The binder in this record was a nanobody, and the surface it covered lay on one side of a bacterial protein, where strand residues met several exposed loops, with a proline-rich stretch and acidic side chains close together. The target was the protein component of ribonuclease P from a spirochaete; in bacteria this small protein assists the RNA subunit that trims precursor tRNAs. Structures and outcomes alike were computed: a structure prediction model supplied each pose, and its interface scores were compared to rank the designs. Nothing was measured.

Target sequence: MKRATLKGRTAFADLFSRGRRFHSRNTAIMVLSTADERTLIAFCVSRRTGKAVVRNRIRRKCRVSLEPLMDRLPPGWRIAILPGRSWTTMPAETGTREVIRLLDRAGIQLLDGPEKQPDPSSNSTN

Starting nanobody: QVQLVESGGGLVQAEGSLRLSCLVSGDTFSYSNLGWYRQAPGKQREFVARIDPDGVTYYADSVRGRFTISKDNSKKTLYLQMGSLQPEDTAVYYCRLTFRRLYWGQGTQVTVSS

A model of the two together, with the target as the first chain:
Amino acid sequence: MKRATLKGRTAFADLFSRGRRFHSRNTAIMVLSTADERTLIAFCVSRRTGKAVVRNRIRRKCRVSLEPLMDRLPPGWRIAILPGRSWTTMPAETGTREVIRLLDRAGIQLLDGPEKQPDPSSNSTN
Amino acid sequence: QVQLVESGGGLVQAEGSLRLSCLVSGDTFSYSNLGWYRQAPGKQREFVARIDPDGVTYYADSVRGRFTISKDNSKKTLYLQMGSLQPEDTAVYYCRLTFRRLYWGQGTQVTVSS
Repeated sequence: MKRATLKGRTAFADLFSRGRRFHSRNTAIMVLSTADERTLIAFCVSRRTGKAVVRNRIRRKCRVSLEPLMDRLPPGWRIAILPGRSWTTMPAETGTREVIRLLDRAGIQLLDGPEKQPDPSSNSTN
Repeated sequence: QVQLVESGGGLVQAEGSLRLSCLVSGDTFSYSNLGWYRQAPGKQREFVARIDPDGVTYYADSVRGRFTISKDNSKKTLYLQMGSLQPEDTAVYYCRLTFRRLYWGQGTQVTVSS
């Protein structure tokens, strides 16, 4: 799994300064392609969304809802997911579909299944 | 179905040059992320260089300025031009294609003598 917990702002500094931003009704993302093969994802909730308890609840719901996608993220990206307040009330499936569409618009091709360790004998066409 | 075949490896003197090729079958070449990786004995496979579908390139710090990744969509061939080779560049070099799955070649040996 290529997901990692964000430590400090420097791990994502380039993302927020040079990244591309994509928006939908309830969610935005920022993405940046990198030389580092590990894909890192962060869940960022604006202070304007509410008090810390509310922001943490939104962050947690977003993280849990997107967990099935984590093994399908291709290598070489920094991704910030920016859920809006409506995540508190909307179905998790709605948020997941928005994120999938945003990733597609950003040119991030999800893998069909979990990324496997490099193995020449595992090349398969089906 | 995707198959990748590397060629161009061999023995080369330090400070020398070598060009690797990776011929790819199938229809996804121009839409795919393509890269070179290497594995020295007893070490984990490491990233060398990558080129995305739009032609933007990325390099490991250890090879930046010495290696150049490129591709030819019409020939479905990925290249790695390696210059100023050093003994620490000795490894098996693998090409990789990413499009909904990761596909790897069988590797080609590069040996740099001091």

Residues were numbered sequentially along each chain. In the starting model, three binder arginines met target acids: R50 and R96 paired with the target's E37, and R100 with its D112. The binder's Y58 hydrogen-bonded to the target's S33 and packed on S33 and A35, while L102 lay against L111 and E115. Framework residues filled in the edges, with Y37 and F47 near the target's E37, and R45, Y94 and W104 near its prolines P118 and P120.

The first mutant was R101I, in CDR3. It ranked worse than the starting design, which stayed the best design so far. The binder's R101 had made only loose contact with the target's L111, D112 and T125. Isoleucine was not placed reliably, so its contacts cannot be described. The replacement did remove a positive charge close to the acidic D112, which may have contributed to the loss.

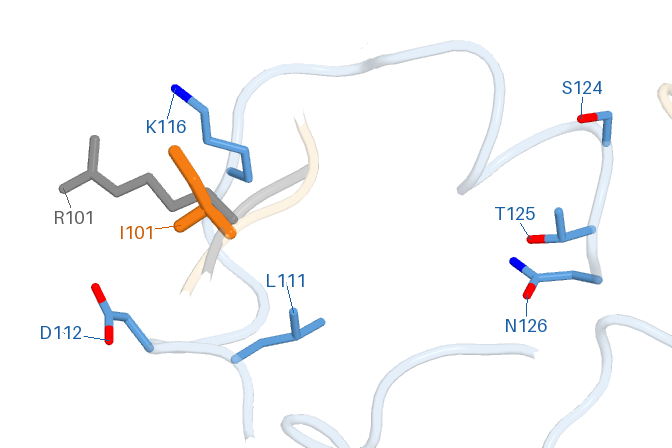
Close-up of R101I beside the target's L111, D112 and T125, with the old side chain in gray, the new one in orange and the target's residues in blue. These views use one predicted model apiece and draw its polar contacts as dashes; the discussion ignores those that don't recur across predictions.

P53S changed a CDR2 residue. The mutant ranked about the same, and the best design so far was kept. Neither proline nor serine held a lasting contact with the target, which fits the small effect. The binder's W104 no longer packed on the target's P118, but that residue belongs to the framework and the contacts do not tie its change to position 53.

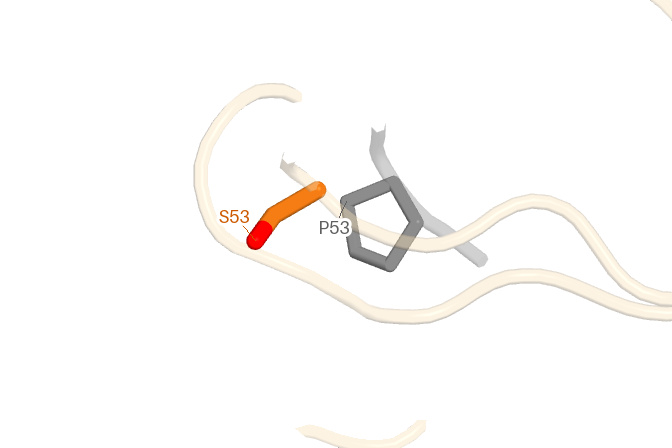
Close-up of P53S, where no target residue is close enough to be drawn.

Y58K/R100F paired a CDR2 replacement with one in CDR3. This mutant ranked far worse and was set aside. Y58 had bonded to and packed on the target's S33, and had also covered A35. R100 had formed a salt bridge with the target's D112, along with a hydrogen bond between the two backbones. Neither new side chain was modelled with confidence. Phenylalanine carries no charge to offer D112, but with both positions altered at once, the loss cannot be assigned to either.

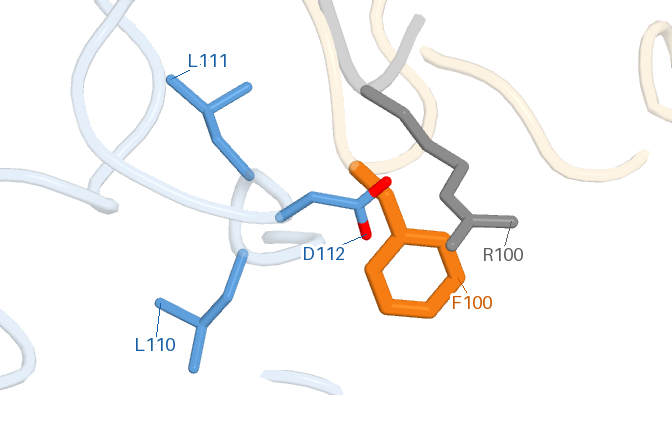
Close-up of R100F from the double mutant, with the target's L110, L111 and D112.

F99Y added a hydroxyl group to an aromatic ring in CDR3. The mutant ranked about the same, so the best design so far did not change. F99 had only brushed the target's Q109, whereas Y99 packed against it. Elsewhere, the binder's F47 lost its packing on the target's E37. One modest contact appeared as another vanished, which may be why the ranking hardly moved.

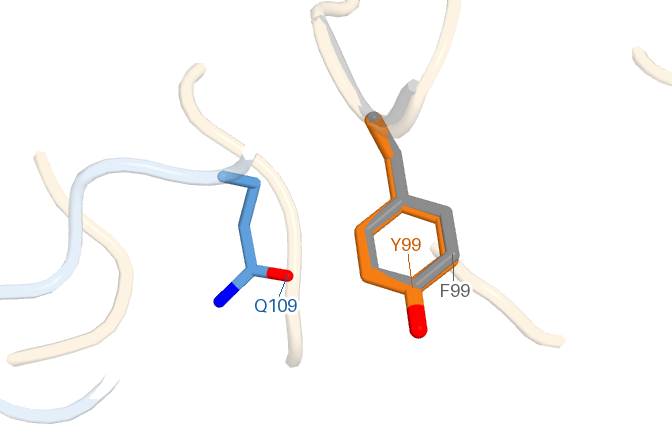
Close-up of F99Y beside the target's Q109, with the old binder laid onto the new pose.

L102Y, also in CDR3, ranked worse, and L102 was retained. Leucine had packed on the target's L111 and E115. The tyrosine had no dependable placement, so what it touched is unknown. Its ring is larger and carries a polar hydroxyl, and it may have suited the space beside L111 less well than the compact, greasy leucine.

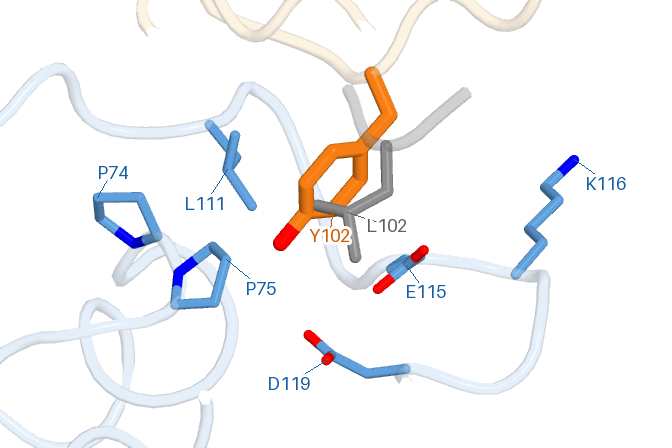
Close-up of L102Y near the target's P75, L111 and E115.

Y58A/L102Y kept that tyrosine and cut the CDR2 side chain down to alanine. The mutant ranked far worse and was not carried forward. Alanine can neither hydrogen-bond through its side chain nor cover much surface, so it could not replace what Y58 had given the target's S33 and A35. Neither new residue was placed confidently. L102Y alone had ranked worse by a smaller margin, which suggests that A58 added to the damage.

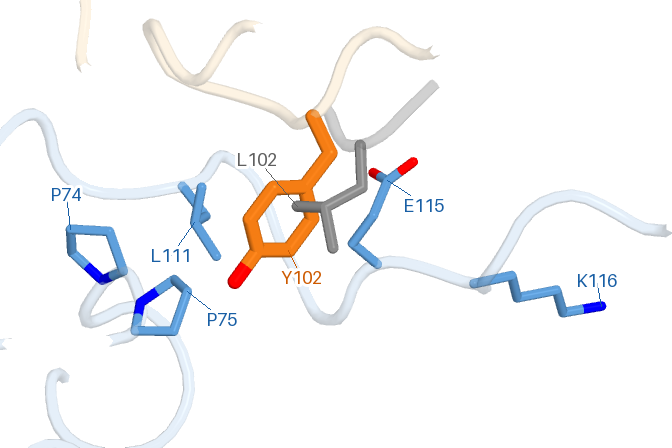
Close-up of L102Y from the double mutant with Y58A, near the target's P75, L111 and E115.

L102N put a small polar side chain in CDR3 where leucine had been. It ranked far worse, and the best design so far stood. The original leucine had packed on the target's L111 and E115; the asparagine's position was too uncertain to compare. Asparagine is a poor match for a greasy neighbor such as L111, and that is the likeliest reading of the drop.

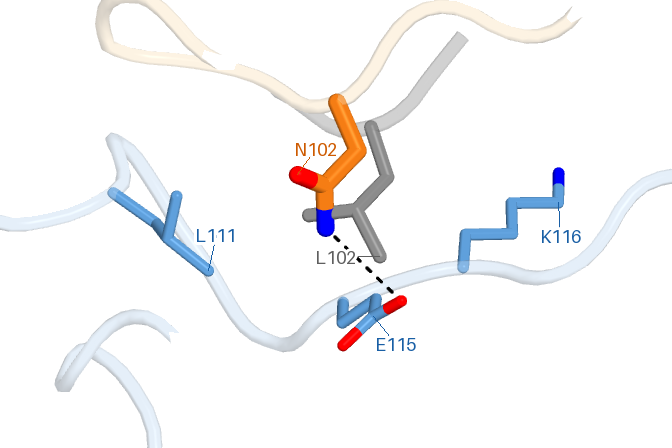
Close-up of L102N near the target's L111, E115 and K116.

R100Y exchanged the arginine facing the target's D112 for a neutral aromatic residue. This mutant ranked worse, and R100 was kept. The arginine had packed on D112, formed a salt bridge with it and shared a backbone hydrogen bond. No trustworthy pose emerged for Y100, but tyrosine has no positive charge, so the salt bridge could not have survived.

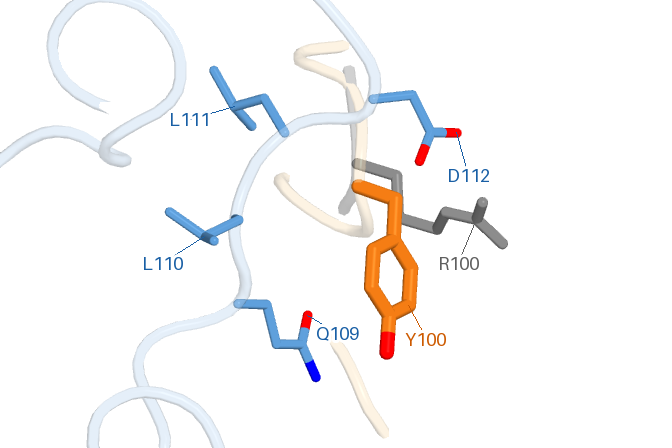
Close-up of R100Y near the target's Q109, L111 and D112.

Y58N/L102Y combined a new CDR2 replacement with the tyrosine already seen in CDR3. It ranked better and became the best design so far. The whole pose shifted. N58 kept a hydrogen bond to the target's S33, added one to the backbone of A35, and packed on T34 and A35. Y102 packed on the target's P75 and L111. In the new pose, the binder's D52 bonded to S33 and its D54 formed a salt bridge with the target's R20. Since L102Y alone had ranked worse, N58 probably supplied the gain, at least alongside Y102; a small side chain able to hydrogen-bond seems to suit this polar strand edge.

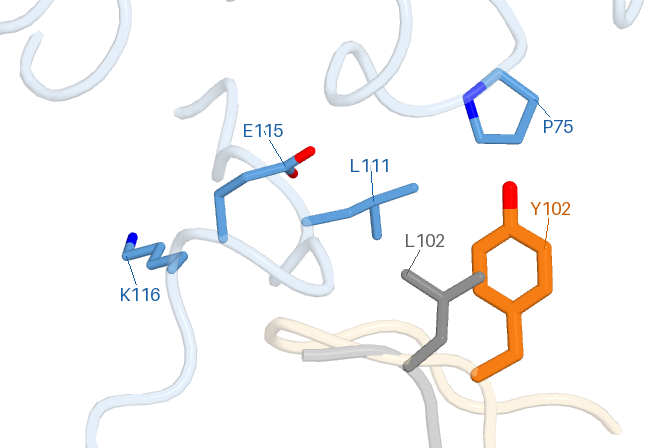
Close-up of L102Y from the double mutant with Y58N, near the target's P75, L111 and E115.

R100Q was made on that new background, which carried N58 and Y102. The mutant ranked far worse, and the arginine stayed. R100 still had its salt bridge, packing and backbone hydrogen bond with the target's D112. Glutamine is polar but uncharged, so it could not have maintained the salt bridge, although its actual position was unclear. The loss of charge is again the plainest explanation.

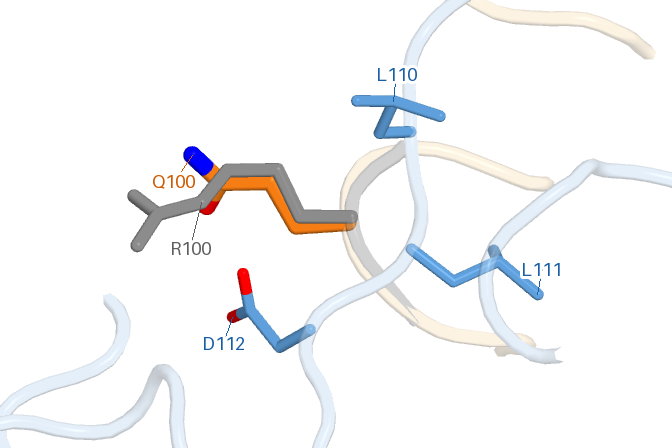
Close-up of R100Q near the target's L110, L111 and D112, with the variant laid onto the earlier design's pose.

D54F replaced an acid in CDR2 with a large aromatic residue. It ranked far better and became the best design so far. D54 had formed a salt bridge with the target's R20. F54 gave that up and packed on R20, F22 and A106 instead. The binder's N33 also gained a hydrogen bond to the backbone of G107, R50 gained one to the backbone of A35, and D52 packed on S33, while the salt bridge from R96 to E37 disappeared. The likely advantage is that a broad hydrophobic ring could cover F22 and A106, which an aspartate could not.

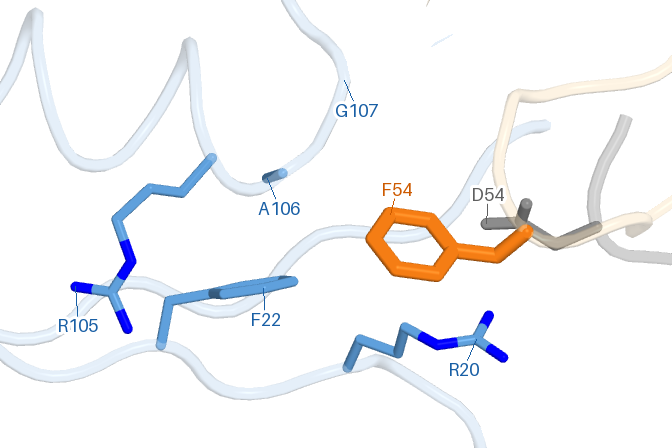
Close-up of D54F over the target's R20, F22 and A106.

N33R enlarged a CDR1 residue and gave it a charge. The mutant ranked far worse, so N33 was kept. The arginine was not short of contacts: it bonded to the target's S33 and to the backbones of P75 and G76, and packed on G76 and W77. Yet the binder's F54 lost its packing on F22, D52 lost its packing on S33, and R50 lost its hydrogen bond to the backbone of A35. The long side chain may have gained its own contacts by disturbing its neighbors.

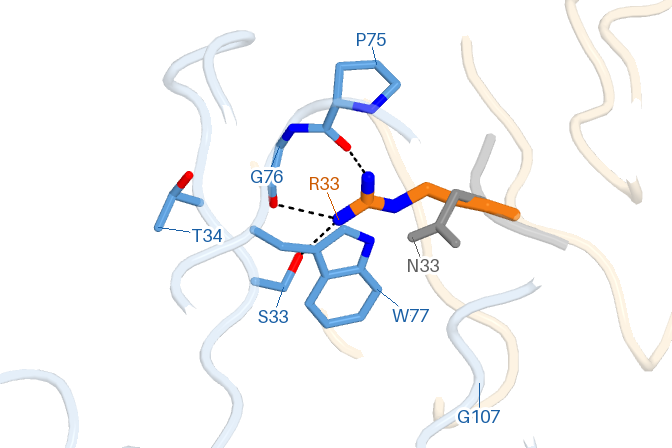
Close-up of N33R near the target's S33, P75, G76 and W77.

T98I/Y102F made two CDR3 residues more hydrophobic. The mutant ranked about the same and was not adopted. T98 had been only loosely placed near the target's P74, Q109 and L111, whereas I98 packed on P74 and P75. F102 held the tyrosine's contacts with P75, L111 and E115 and added P118. Against this, the binder's N33 lost its hydrogen bond to the backbone of G107. The extra greasy contact brought no visible benefit, and the separate effects of the two replacements remain unknown.

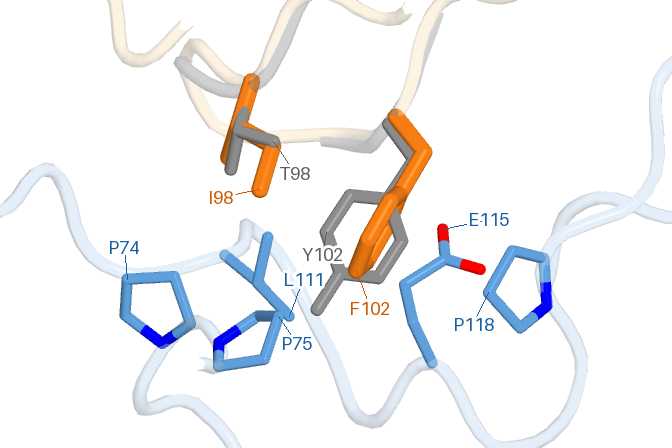
Close-up of T98I/Y102F near the target's P74, P75, L111 and P118.

Y102L returned position 102 to the leucine of the starting design, now alongside N58 and F54. The mutant ranked better and became the best design so far. Y102 had packed on the target's P75, L111 and E115, while L102 packed only on P75. The binder's N33 and R50 also lost their hydrogen bonds to the backbones of G107 and A35. In exchange, the salt bridge between R96 and the target's E37 returned. That recovered charge pair may explain the rise despite the thinner list of contacts.

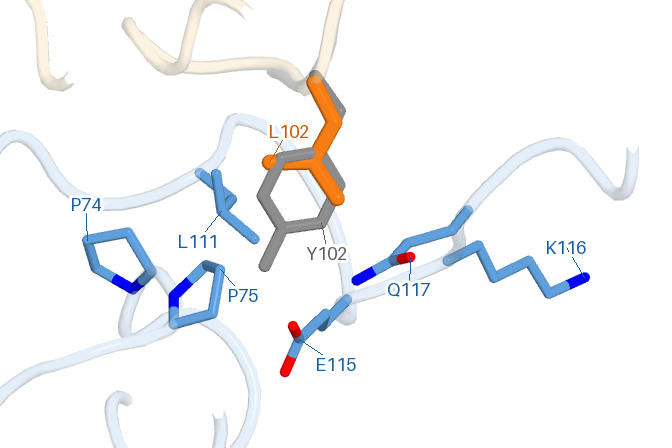
Close-up of Y102L near the target's P75, L111 and E115.

R96G removed the whole side chain of a CDR3 arginine. It ranked far worse, and R96 was retained. The arginine had formed a salt bridge with the target's E37; glycine had nothing to put in its place and made no lasting contact. The binder's L102 also moved its packing from P75 to P118. Losing the charge opposite E37 is the simplest reason for the fall.

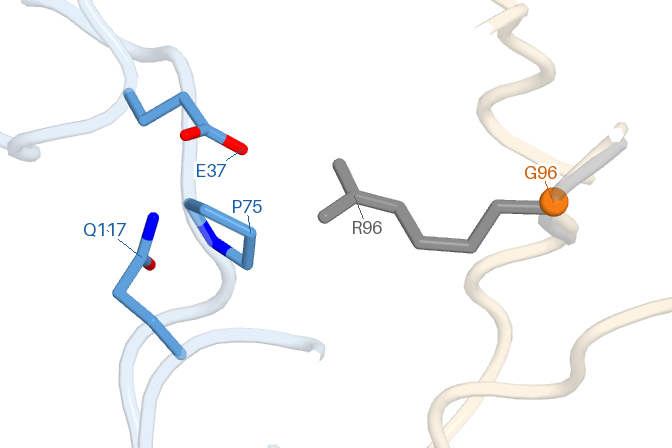
Close-up of R96G near the target's E37, P75 and Q117.

R50I/T98S joined a CDR2 replacement to one in CDR3. This mutant ranked far worse, leaving the best design so far in place. R50 had formed a salt bridge with the target's E37 and a hydrogen bond to the backbone of T34, while T98 had touched P74, P75 and L111 only lightly. Neither new side chain had a reliable pose. Isoleucine cannot pair with an acid, which makes R50I the more obvious suspect, but the two replacements were never separated.

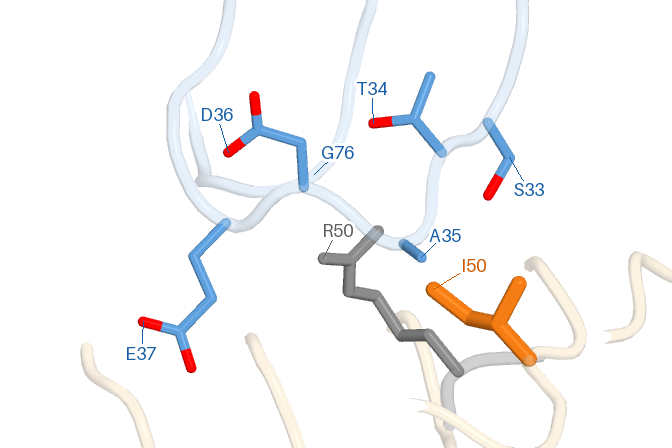
Close-up of R50I from the double mutant, near the target's S33, T34 and E37.

N58A trimmed the CDR2 asparagine to alanine. The mutant ranked far worse, and N58 remained. The asparagine had bonded to both the side chain and the backbone of the target's S33, and had packed on T34 and A35; alanine only grazed S33. The binder's N33 and R50 picked up new hydrogen bonds, but D52 lost its contacts with S33 and W77. A side chain without polar groups apparently could not hold this spot.

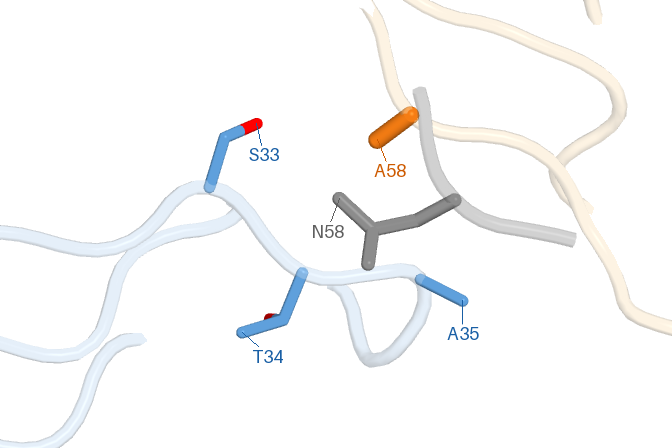
Close-up of N58A near the target's S33, T34 and A35.

D52F placed a second large ring in CDR2, close to F54. It ranked far worse, and D52 was kept. Both residues packed on the target's S33 and W77, but phenylalanine lacked the aspartate's hydrogen bond to S33. F54 meanwhile lost its packing on R20, F22 and A106. The bulk of the new ring may have upset its neighbor's placement.

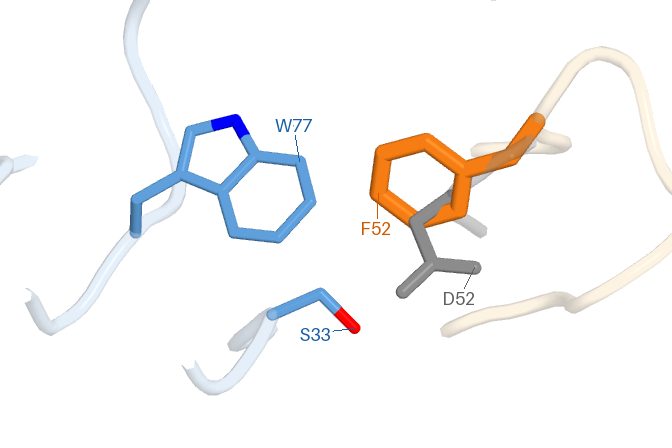
Close-up of D52F near the target's S33 and W77.

R96L tried a hydrophobic side chain opposite the target's E37. The mutant ranked worse, so the arginine stayed. Leucine could not form the salt bridge and settled on no target residue. The binder's N33 gained packing on W77 and a hydrogen bond to the backbone of G107, while L102 lost its packing on P75. As with glycine, the missing charge is the likeliest cause.

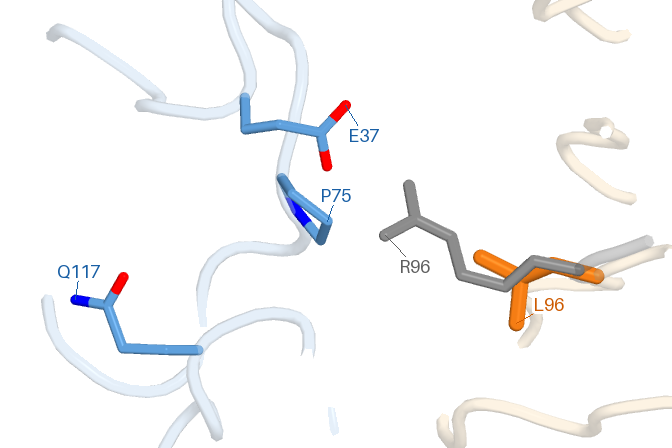
Close-up of R96L near the target's E37, P75 and Q117.

The overall best was therefore the mutant reached with Y102L. Because that step restored the original leucine, it differed from the starting nanobody only by Y58N/D54F, and it ranked far better than the start, with a confidently predicted interface.

Final nanobody: QVQLVESGGGLVQAEGSLRLSCLVSGDTFSYSNLGWYRQAPGKQREFVARIDPFGVTNYADSVRGRFTISKDNSKKTLYLQMGSLQPEDTAVYYCRLTFRRLYWGQGTQVTVSS

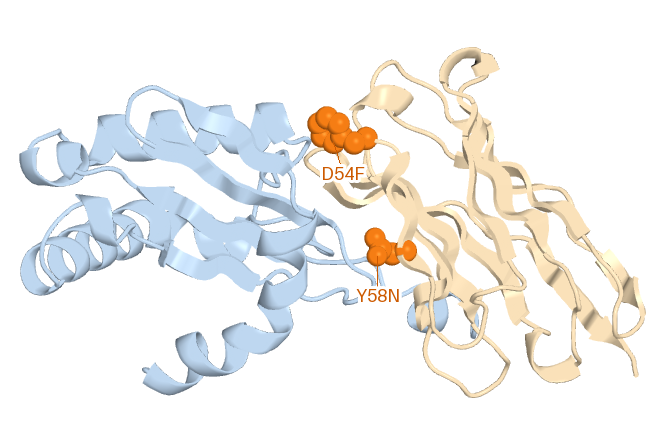
The whole final complex, with the target in pale blue, the binder in pale orange and the side chains that differ from the start as orange spheres.

Taken together, the predictions favored a binder that met this target's acids with arginine and its greasy patch with an aromatic ring. At position 96, arginine opposite the target's E37 outranked both glycine and leucine. At position 100, arginine opposite D112 outranked tyrosine and glutamine, and the double mutant with phenylalanine also fell. R50 probably belongs with them, though its only test came paired with T98S.

In CDR2, phenylalanine at position 54 was favored over aspartate, covering the target's R20, F22 and A106. Position 58 favored a compact side chain able to hydrogen-bond near S33: asparagine did well and alanine did not, while lysine was tried only in a pair. Aspartate at 52 and asparagine at 33 were better left alone, since larger replacements cost F54 some or all of its packing.

Position 102 favored leucine. Tyrosine ranked lower in both backgrounds where the two were compared directly, and asparagine fell furthest. Positions 53 and 99 tolerated the one change each received, and 98 was never tested alone. What the predictions advise against is removing positive charge opposite E37 or D112, placing a small polar residue beside L111, or crowding the residues around F54. A longer list of contacts did not guarantee a better ranking, and whether any of these designs binds remains unknown.